# Mutations in a 63-residue minibinder against a TonB C-terminal domain-containing protein

The target is a TonB C-terminal domain-containing protein from an unclassified member of the Bacteroidota.

Target sequence: MSMKKLFLIFLLLSSIPVNADKKPLIEDYDEVVATAKTAIQKSIEAPEGELYLFVQENKISGRFEFELTIHEKGLVATVFVKSNEGGSIQSQNKLKDFVKNIKFDFKMPKGKSYKFSYLFNFS

Starting binder sequence: NDDDYDDDEDTYSAESQPEIFFDYLDNGDYLDAYIFASGPAFQRRVRNPRARRLYRYLRRRFA

The predicted pose of the binder on its target:
Amino acid sequence: MSMKKLFLIFLLLSSIPVNADKKPLIEDYDEVVATAKTAIQKSIEAPEGELYLFVQENKISGRFEFELTIHEKGLVATVFVKSNEGGSIQSQNKLKDFVKNIKFDFKMPKGKSYKFSYLFNFS
Amino acid sequence: NDDDYDDDEDTYSAESQPEIFFDYLDNGDYLDAYIFASGPAFQRRVRNPRARRLYRYLRRRFA
């Protein structure tokens, strides 16, 4: 079976109506982390990624390792700065504020905390 | 209602509220901790004596 056929099947499944007001539930730690990191990576991609545009407009530079905590609403609850190499405090604060406002397209079970690190390299 | 399984509420659960508050404090984000804990859900649901004592301290600093 070719990858093109699997891709077309996926597109047909994605056209099935999903409740517009409800995000899919993801419980598995590895799946939550992979999905969240993919969303962040896409936001960094030129030319239209939201974080890409934010970084360009605000002239953010440096290498930042953040620890994100995500709770049940598909939102970033907290951001901890693990390291900052070469970034100004202004760059760090602007990036931290952006990351705290990320809204993921999924949610998690109530009362569970999902923590992971992400390296933002804007050198 | 403790039996409510509906995810339509815009507030974090009672289990998550103190965790988020303490995460802000551990990160040194004292203003964010104060703003979060000032919300009606935290004020109604969080009974942790340490959390409430720390909230009162922050309130003196920021209110």
């Amino acid at each position: 079976m070719s990858m093109k056929k699997l891709f077309l099947i996926f597109l047909l499944l994605s056209s099935i109506p999903v409740n517009a007001d409800k995000k899919p539930l993801i419980e598995d730690y590895d799946e939550v982390v992979a999905t969240a990191k993919t969303a962040i990576q896409k936001s960094i991609e030129a030319p239209e990624g939201e974080l890409y545009l934010f970084v360009q407009e605000n002239k953010i530079s440096g290498r930042f390792e953040f620890e994100l905590t995500i709770h049940e609403k598909g939102l970033v609850a907290t951001v901890f700065v693990k390291s900052n190499e070469g970034g100004s405090i202004q760059s760090q604060n602007k990036l931290k504020d952006f990351v705290k406002n990320i809204k993921f397209d999924f949610k998690m079970p109530k009362g569970k905390s999902y923590k992971f690190s992400y390296l933002f390299n804007f050198s | 209602n403790d039996d409510d399984y509906d995810d339509d509420e815009d507030t974090y659960s009672a289990e998550s509220q103190p965790e988020i508050f303490f995460d802000y404090l551990d990160n040194g984000d004292y203003l964010d901790a104060y703003i979060f804990a000032s919300g009606p859900a935290f004020q109604r649901r969080v009974r942790n004596p340490r959390a409430r004592r720390l909230y009162r301290y922050l309130r003196r600093r920021f209110a």

Every structure and binding effect described here is computed; none has been measured.

## p.Asp7Leu + p.Tyr12Asn + p.Ser16Glu

The first parent is the starting design. Asp7 and Tyr12 lie in its N-terminal loop and Ser16 in its first helix. The model finds no dependable placement for this parent, so what the three residues touch is unknown. Together, p.Asp7Leu + p.Tyr12Asn + p.Ser16Glu are a predicted loss for binding, and the parent is kept. The variant has no dependable placement either, so contacts cannot explain the result.

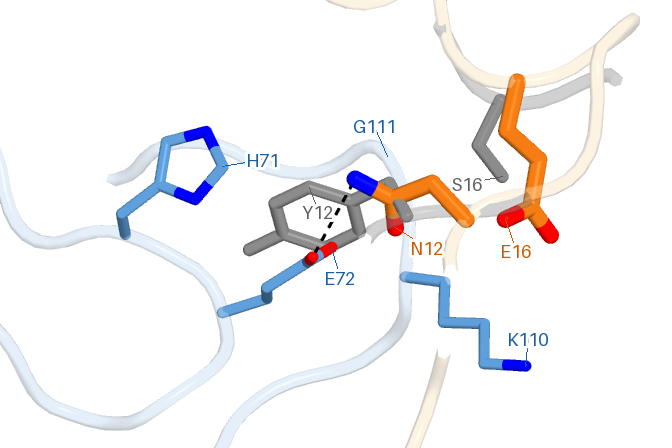
Close-up of p.Tyr12Asn and p.Ser16Glu, old side chains gray and new ones orange, with the target's His71, Glu72, Lys110 and Gly111 in blue; the old binder is laid onto the new pose. Throughout, dashed lines are the polar contacts of just the one model drawn; a bond that most other predictions lack is treated as absent in the text.

## p.Asn27His

Asn27 sits in the first helix, and its contacts are likewise unknown. Against the target, the p.Asn27His variant is predicted to perform far better than the parent, and it becomes the new parent. The binder now has a confident placement, in which His27 hydrogen-bonds to the target's Glu67 and lies against its Phe80. Histidine probably suits this spot because its ring is both polar and aromatic, serving an acidic and an aromatic neighbor at once.

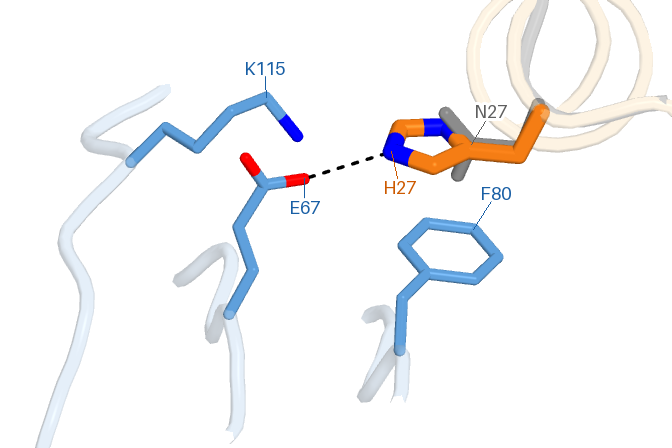
Close-up of p.Asn27His with the target's Glu67, Phe80 and Lys115; the old binder is laid onto the new pose.

## p.Ile20Trp

Ile20, in the first helix, rests against the target's His71 and Ala77. When introduced into this binder, p.Ile20Trp is predicted to impair binding severely, so the parent stands. The model no longer places the binder with confidence. Tryptophan is much bulkier than isoleucine, and the likely reason is that the space beside His71 and Ala77 cannot take it.

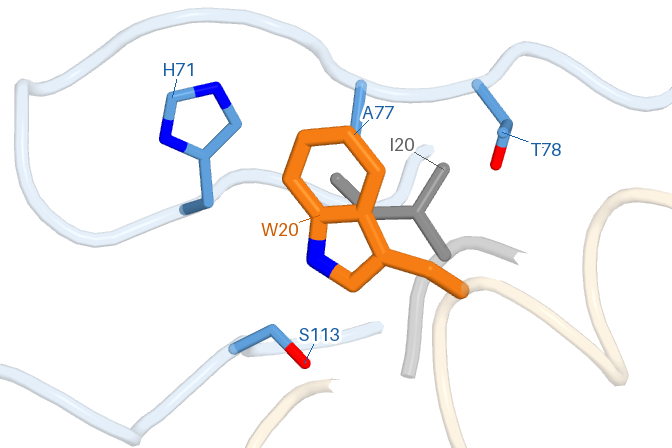
Close-up of p.Ile20Trp with the target's His71, Ala77, Thr78 and Ser113.

## p.His27Met

This mutation returns to His27, which hydrogen-bonds to the target's Glu67 and lies against Phe80. The p.His27Met variant, modelled in complex with the target, is seemingly a much weaker binder, and the parent is retained. Its placement becomes unreliable. Methionine is long and nonpolar, so it could still meet Phe80 but has nothing to offer the charged Glu67, which may be why it fails.

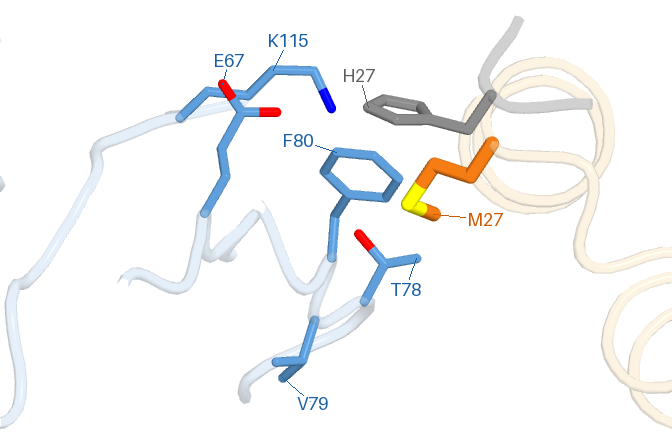
Close-up of p.His27Met with the target's Glu67, Thr78, Val79, Phe80 and Lys115.

## p.Ser13Asp

Ser13, in the N-terminal loop, hydrogen-bonds to the target's Glu72 through both its backbone and its side chain, and it lies against Lys110. Seemingly, the p.Ser13Asp variant's predicted affinity is lower than that of the parent, which remains in place. Asp13 keeps the backbone bond but loses the side-chain one, and the binder's Ser16 loses its bond to the backbone of Gly111. New contacts from Asp23 to Thr78 and from Asp29 to Phe80 do not make up for this. The probable cause is repulsion between two negative charges, Asp13 and the target's Glu72.

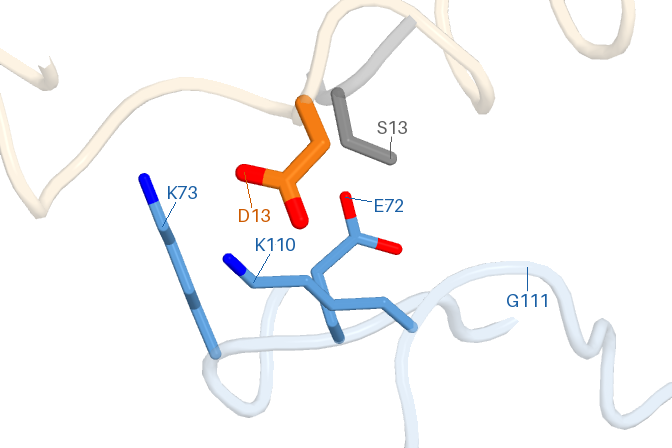
Close-up of p.Ser13Asp with the target's Glu72, Lys73, Lys110 and Gly111.

## p.Tyr12Phe

Tyr12, in the N-terminal loop, lies against the target's His71, Leu75 and Ala77, and its side chain hydrogen-bonds to the backbone of Val76. The mutation p.Tyr12Phe is a predicted gain for binding, and the variant becomes the parent. Phe12 gives up the hydrogen bond but keeps all three packing contacts, while the binder's Asp29 now also meets Phe80. A plausible reading is that a wholly nonpolar ring is more at home beside Leu75 and Ala77.

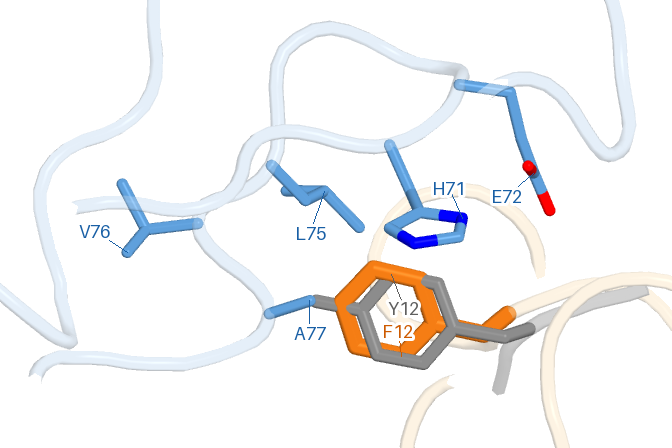
Close-up of p.Tyr12Phe with the target's His71, Glu72, Leu75, Val76 and Ala77.

## p.Tyr5Leu + p.Thr11Ala + p.Ser13Thr

All three positions are in the N-terminal loop. Tyr5 has no lasting contact with the target, Thr11 hydrogen-bonds to Lys73 through its backbone, and Ser13 makes its two bonds to Glu72 and leans on Lys110. Against the target, the p.Tyr5Leu + p.Thr11Ala + p.Ser13Thr variant is predicted to perform about on par with the parent, which is carried forward unchanged. Thr13 keeps both bonds to Glu72, whereas Ala11 has only slight contact with Lys73. Threonine shares serine's hydroxyl, which may be why it is tolerated here.

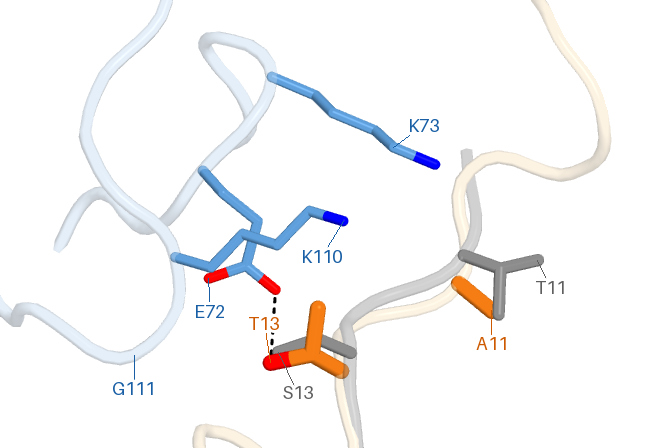
Close-up of p.Ser13Thr and p.Thr11Ala with the target's Glu72, Lys73, Lys110 and Gly111.

## p.Asp8Ser + p.Glu19Leu + p.Asp32Phe

Asp8, in the loop, hydrogen-bonds to the target's Lys73 through its backbone. Glu19, in the first helix, grazes His71, Gly111 and Ser113, and Asp32, in the second helix, grazes Lys96. When introduced into this binder together, p.Asp8Ser + p.Glu19Leu + p.Asp32Phe are predicted to impair binding strongly, so the parent stays. No confident placement survives. The set removes three negative charges from a binder facing several lysines, a possible cause, but no single mutation can be blamed.

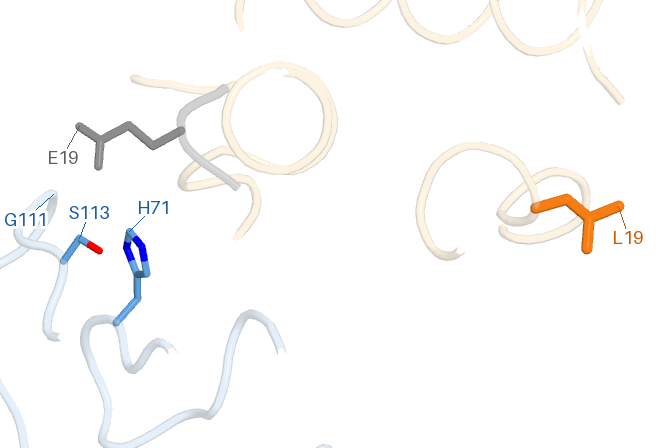
Close-up of p.Glu19Leu with the target's His71, Gly111 and Ser113; the variant is laid onto the parent's pose.

## p.Glu9Asp + p.Glu15Leu + p.Asp29Asn

Three loop residues change. Glu9 has slight contact with the target's Leu75, Glu15 with Lys110 and Gly111, and Asp29 lies against Phe80. The p.Glu9Asp + p.Glu15Leu + p.Asp29Asn variant, modelled in complex with the target, is seemingly a far weaker binder, and the parent is kept. The model cannot place it reliably. Leu15 gives up a negative charge near Lys110, which may contribute, though the three effects cannot be separated.

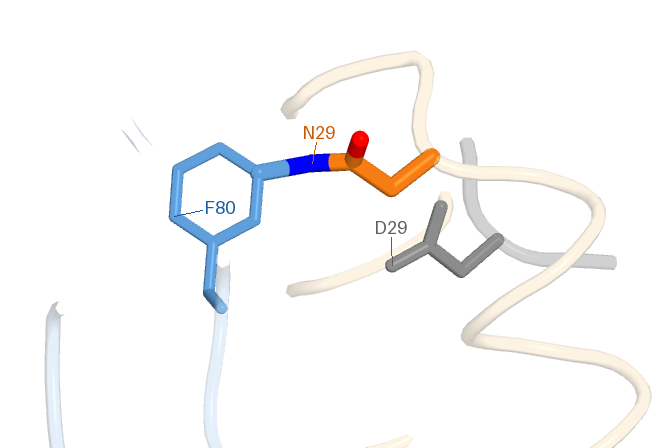
Close-up of p.Asp29Asn with the target's Phe80.

## p.Asp10Glu + p.Ser13Gly + p.Tyr24Asp

In the loop, Asp10 lightly touches the target's Leu75 and Lys103, and Ser13 bonds to Glu72 and rests on Lys110. Tyr24, in the first helix, lies against Thr78 and Phe80. Seemingly, the p.Asp10Glu + p.Ser13Gly + p.Tyr24Asp variant's predicted affinity is far lower than the parent's, and the parent holds its place. Its position on the target is lost. Gly13 has no side chain to bond with Glu72, and Asp24 has no aromatic ring to set against Phe80; either change could matter.

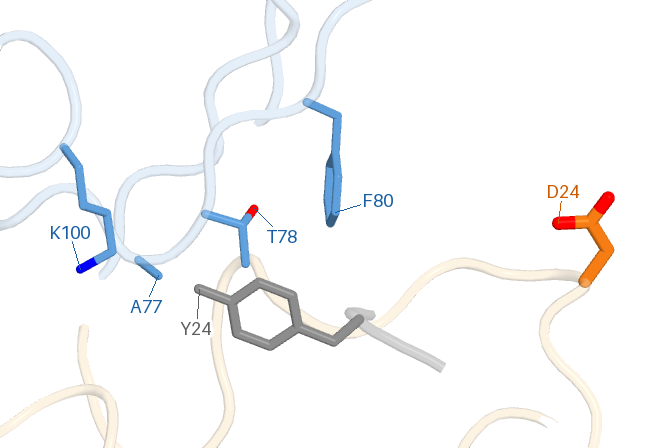
Close-up of p.Tyr24Asp with the target's Ala77, Thr78, Phe80 and Lys100; the variant is laid onto the parent's pose.

## p.Thr11Ala + p.Glu19Ala + p.Asp29Glu

Thr11, in the loop, bonds to the target's Lys73 through its backbone. Glu19, in the first helix, skims His71, Gly111 and Ser113, and Asp29, in a loop, lies against Phe80. Combined, p.Thr11Ala + p.Glu19Ala + p.Asp29Glu are a predicted gain for binding, and the variant becomes the parent. Ala11 keeps the backbone bond, Ala19 still grazes His71 and Ser113, and Glu29 stays against Phe80. The contacts hardly change, so they do not explain the gain or show which mutation brings it.

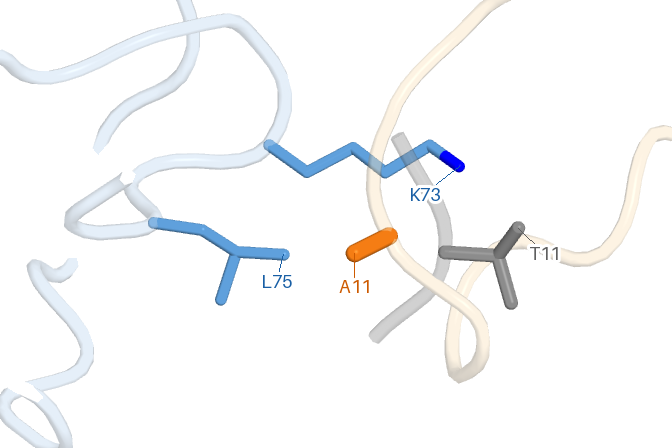
Close-up of p.Thr11Ala with the target's Lys73 and Leu75.

## p.Ser16Gln

Ser16, in the first helix, hydrogen-bonds to the target's His71, Glu72 and the backbone of Gly111, and lies against His71. Against the target, the p.Ser16Gln variant is predicted to perform far worse than the parent, which is retained. Gln16 keeps only its contacts with His71. Nearby, Ala11 loses its bond to Lys73, and Ser13 loses its backbone bond to Glu72 and its contact with Lys110. Glutamine is polar too, so its greater size is the likelier problem.

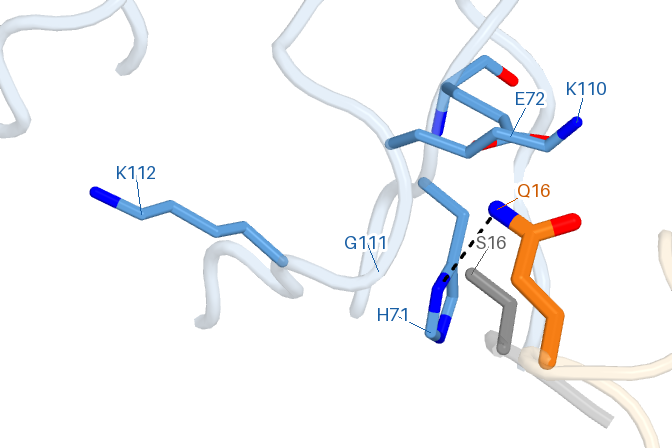
Close-up of p.Ser16Gln with the target's His71, Glu72, Lys110, Gly111 and Lys112.

## p.Ser13Phe + p.Glu15Ile + p.Asp23Gly

Ser13 bonds to the target's Glu72 and rests on Lys110, while Glu15, also in the loop, grazes Lys110 and Gly111. Asp23, in the first helix, hydrogen-bonds to Thr69 and Thr78, touches Phe80 and forms a salt bridge with Lys115. When introduced into this binder, p.Ser13Phe + p.Glu15Ile + p.Asp23Gly are predicted to impair binding greatly, and the parent remains. The model loses its confident placement. Gly23 cannot form the salt bridge, a likely part of the cause, but the other two mutations may share it.

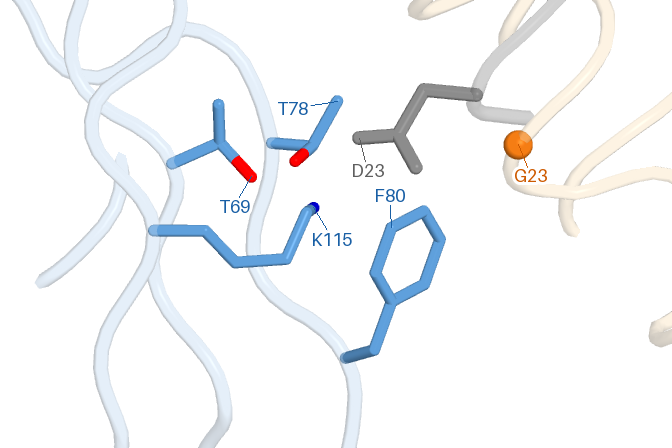
Close-up of p.Asp23Gly with the target's Thr69, Thr78, Phe80 and Lys115; the variant is laid onto the parent's pose.

## p.Asp6Leu + p.Phe12Met + p.Tyr24Leu

Asp6, in the loop, slightly touches the target's Lys73 and Lys110, and Phe12 lies against His71, Leu75 and Ala77. Tyr24, in the first helix, rests on Thr78 and Phe80, and its side chain bonds to the backbone of Ala77. The p.Asp6Leu + p.Phe12Met + p.Tyr24Leu variant, modelled in complex with the target, is seemingly a much weaker binder, so the parent stands. Its placement is not dependable. Two aromatic rings give way to nonpolar chains, which suggests that greasiness alone may not be enough, although Asp6 changes as well.

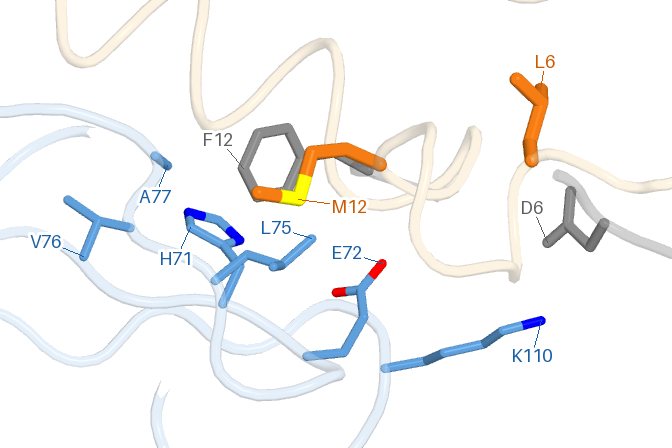
Close-up of p.Phe12Met and p.Asp6Leu with the target's His71, Glu72, Leu75, Val76, Ala77 and Lys110.

## p.Ala11Leu + p.Ser16Thr + p.Asp23Gln

Ala11 bonds to the target's Lys73 through its backbone, Ser16 bonds to His71, Glu72 and the backbone of Gly111, and Asp23 holds Thr69, Thr78 and Lys115. Seemingly, the predicted affinity of the p.Ala11Leu + p.Ser16Thr + p.Asp23Gln variant is far lower than the parent's, and the parent is kept. No trustworthy placement results. Gln23 is polar but uncharged, so it cannot form a salt bridge with Lys115; this may contribute, alongside the other two changes.

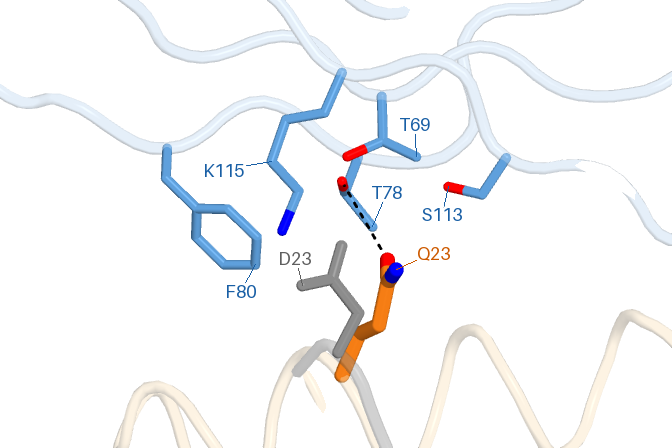
Close-up of p.Asp23Gln with the target's Thr69, Thr78, Phe80, Ser113 and Lys115.

## p.Ser16Thr + p.His27Ile + p.Glu29Ala

Ser16 keeps its bonds to the target's His71, Glu72 and Gly111 in the parent, His27 bonds to Glu67 and lies against Phe80, and Glu29 also meets Phe80. Together, p.Ser16Thr + p.His27Ile + p.Glu29Ala are a large predicted loss for binding, and the parent goes forward unchanged. The model again fails to settle the binder. Isoleucine cannot hydrogen-bond to Glu67, a probable contributor, but this set does not isolate it.

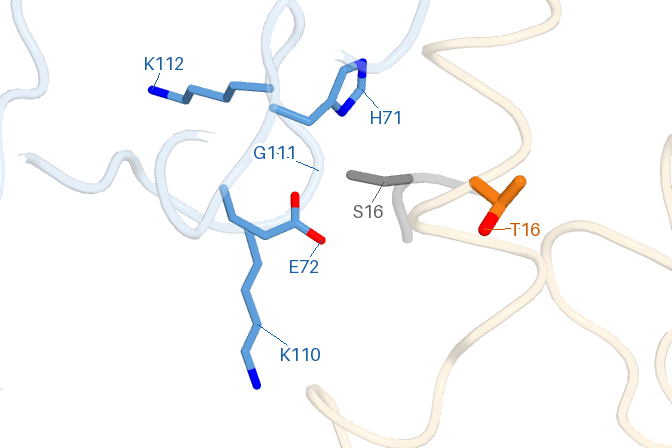
Close-up of p.Ser16Thr with the target's His71, Glu72, Lys110, Gly111 and Lys112; the variant is laid onto the parent's pose.

## p.His27Ala

Here His27, with its bond to the target's Glu67 and its contact with Phe80, changes alone. Against the target, the p.His27Ala variant is predicted to perform far worse than the parent, which is retained. Ala27 still touches Phe80, but the bond to Glu67 is gone. Contact with Phe80 therefore seems insufficient without a polar group for Glu67.

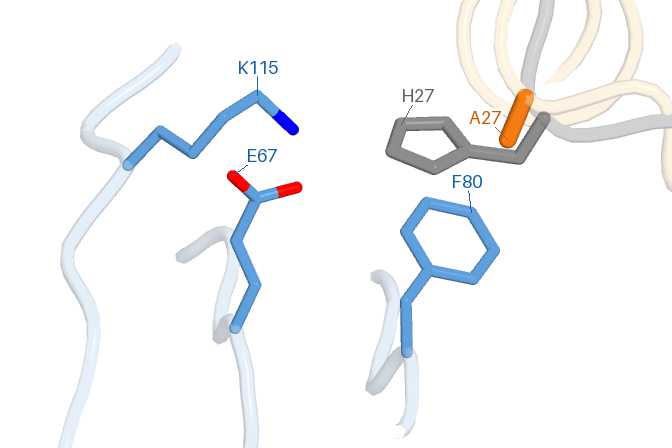
Close-up of p.His27Ala with the target's Glu67, Phe80 and Lys115.

## p.Ser16His

Ser16 again starts with bonds to the target's His71, Glu72 and the backbone of Gly111. When introduced into this binder, p.Ser16His is predicted to impair binding strongly, and the parent stays. His16 bonds to His71 and lies against Glu72 and Gly111, and the binder's Asp32 gains a salt bridge with Lys96. However, Ala11 loses its bond to Lys73, and Ser13 loses its side-chain bond to Glu72 and its contact with Lys110. The larger ring probably crowds the neighboring loop.

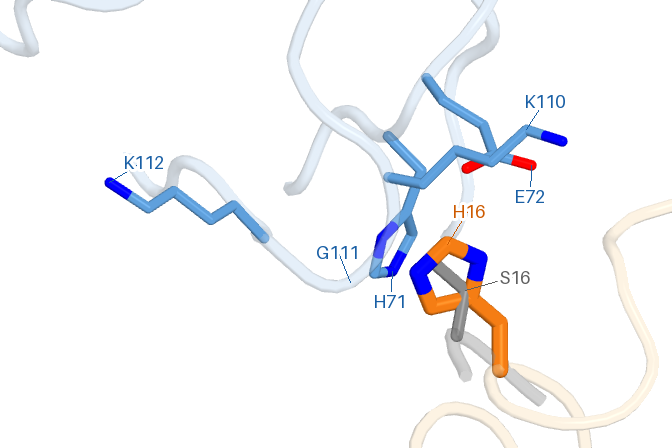
Close-up of p.Ser16His with the target's His71, Glu72, Lys110, Gly111 and Lys112.

## p.Ser16Thr

The same serine, with the same three bonds to the target, now changes to threonine on its own. The p.Ser16Thr variant, modelled in complex with the target, is seemingly a far weaker binder, and the parent is kept. Thr16 still bonds to Glu72 and touches His71, but its bonds to His71 and Gly111 disappear. Ser13 also leaves Lys110, and Ile20 leaves His71. Threonine retains the hydroxyl, so its extra methyl group is the likely obstacle.

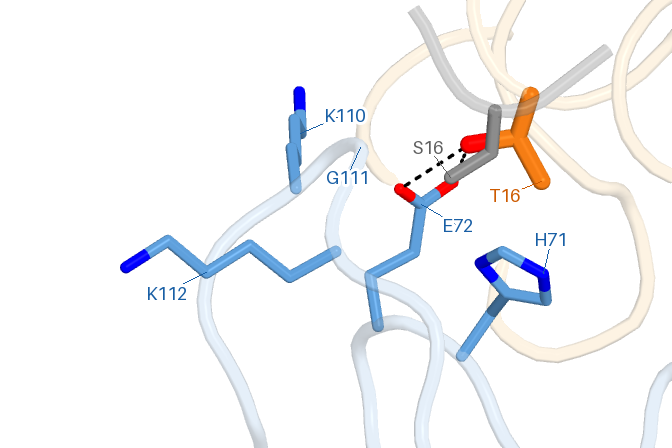
Close-up of p.Ser16Thr with the target's His71, Glu72, Lys110, Gly111 and Lys112.

## The best design

The overall best is the last parent, which carries p.Thr11Ala, p.Tyr12Phe, p.Glu19Ala, p.Asn27His and p.Asp29Glu. It is predicted to bind far better than the starting design, with a confident placement.

Best binder sequence: NDDDYDDDEDAFSAESQPAIFFDYLDHGEYLDAYIFASGPAFQRRVRNPRARRLYRYLRRRFA

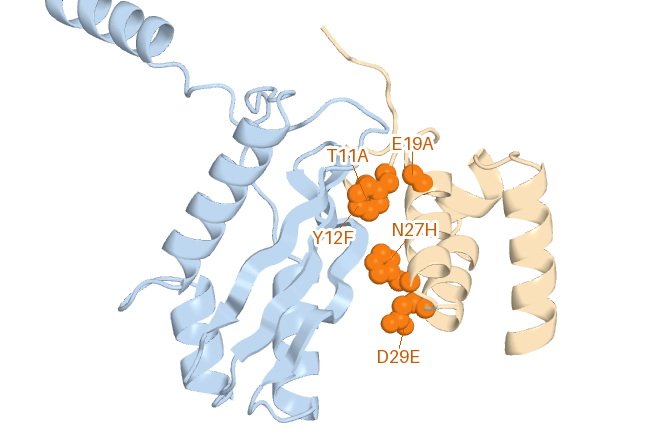
The whole complex of the best design, target pale blue and binder pale orange, with the side chains that differ from the start as orange spheres.

## What this target wants from a binder

The predictions favor a first helix that carries most of the interface, supported by the loop before it. At position 27 they favor histidine, which answers both Glu67 and Phe80 of the target; alanine and methionine each fail there alone. At position 16 they favor serine: glutamine, histidine and even threonine are each predicted to cost a great deal, so a small hydroxyl-bearing side chain seems to be needed. At position 20, isoleucine fits against His71 and Ala77, and tryptophan does not.

In the loop, phenylalanine at position 12 is preferred to tyrosine beside Leu75 and Ala77. Position 13 favors a small hydroxyl side chain near Glu72. Aspartate is predicted to be worse there, while threonine appears tolerable, though it was tested only with other changes.

Other lessons are less certain because the mutations came in groups. Asp23, facing Lys115, and Tyr24, beside Phe80, appear worth keeping. At position 11 the contact comes from the backbone, and alanine is accepted in a favorable group. Alanine at position 19 and glutamate at position 29 belong to that same group, so their separate merits are unknown.

The predictions advise against added bulk at positions 16 and 20, a negative charge at position 13 facing Glu72, and a purely nonpolar side chain at position 27.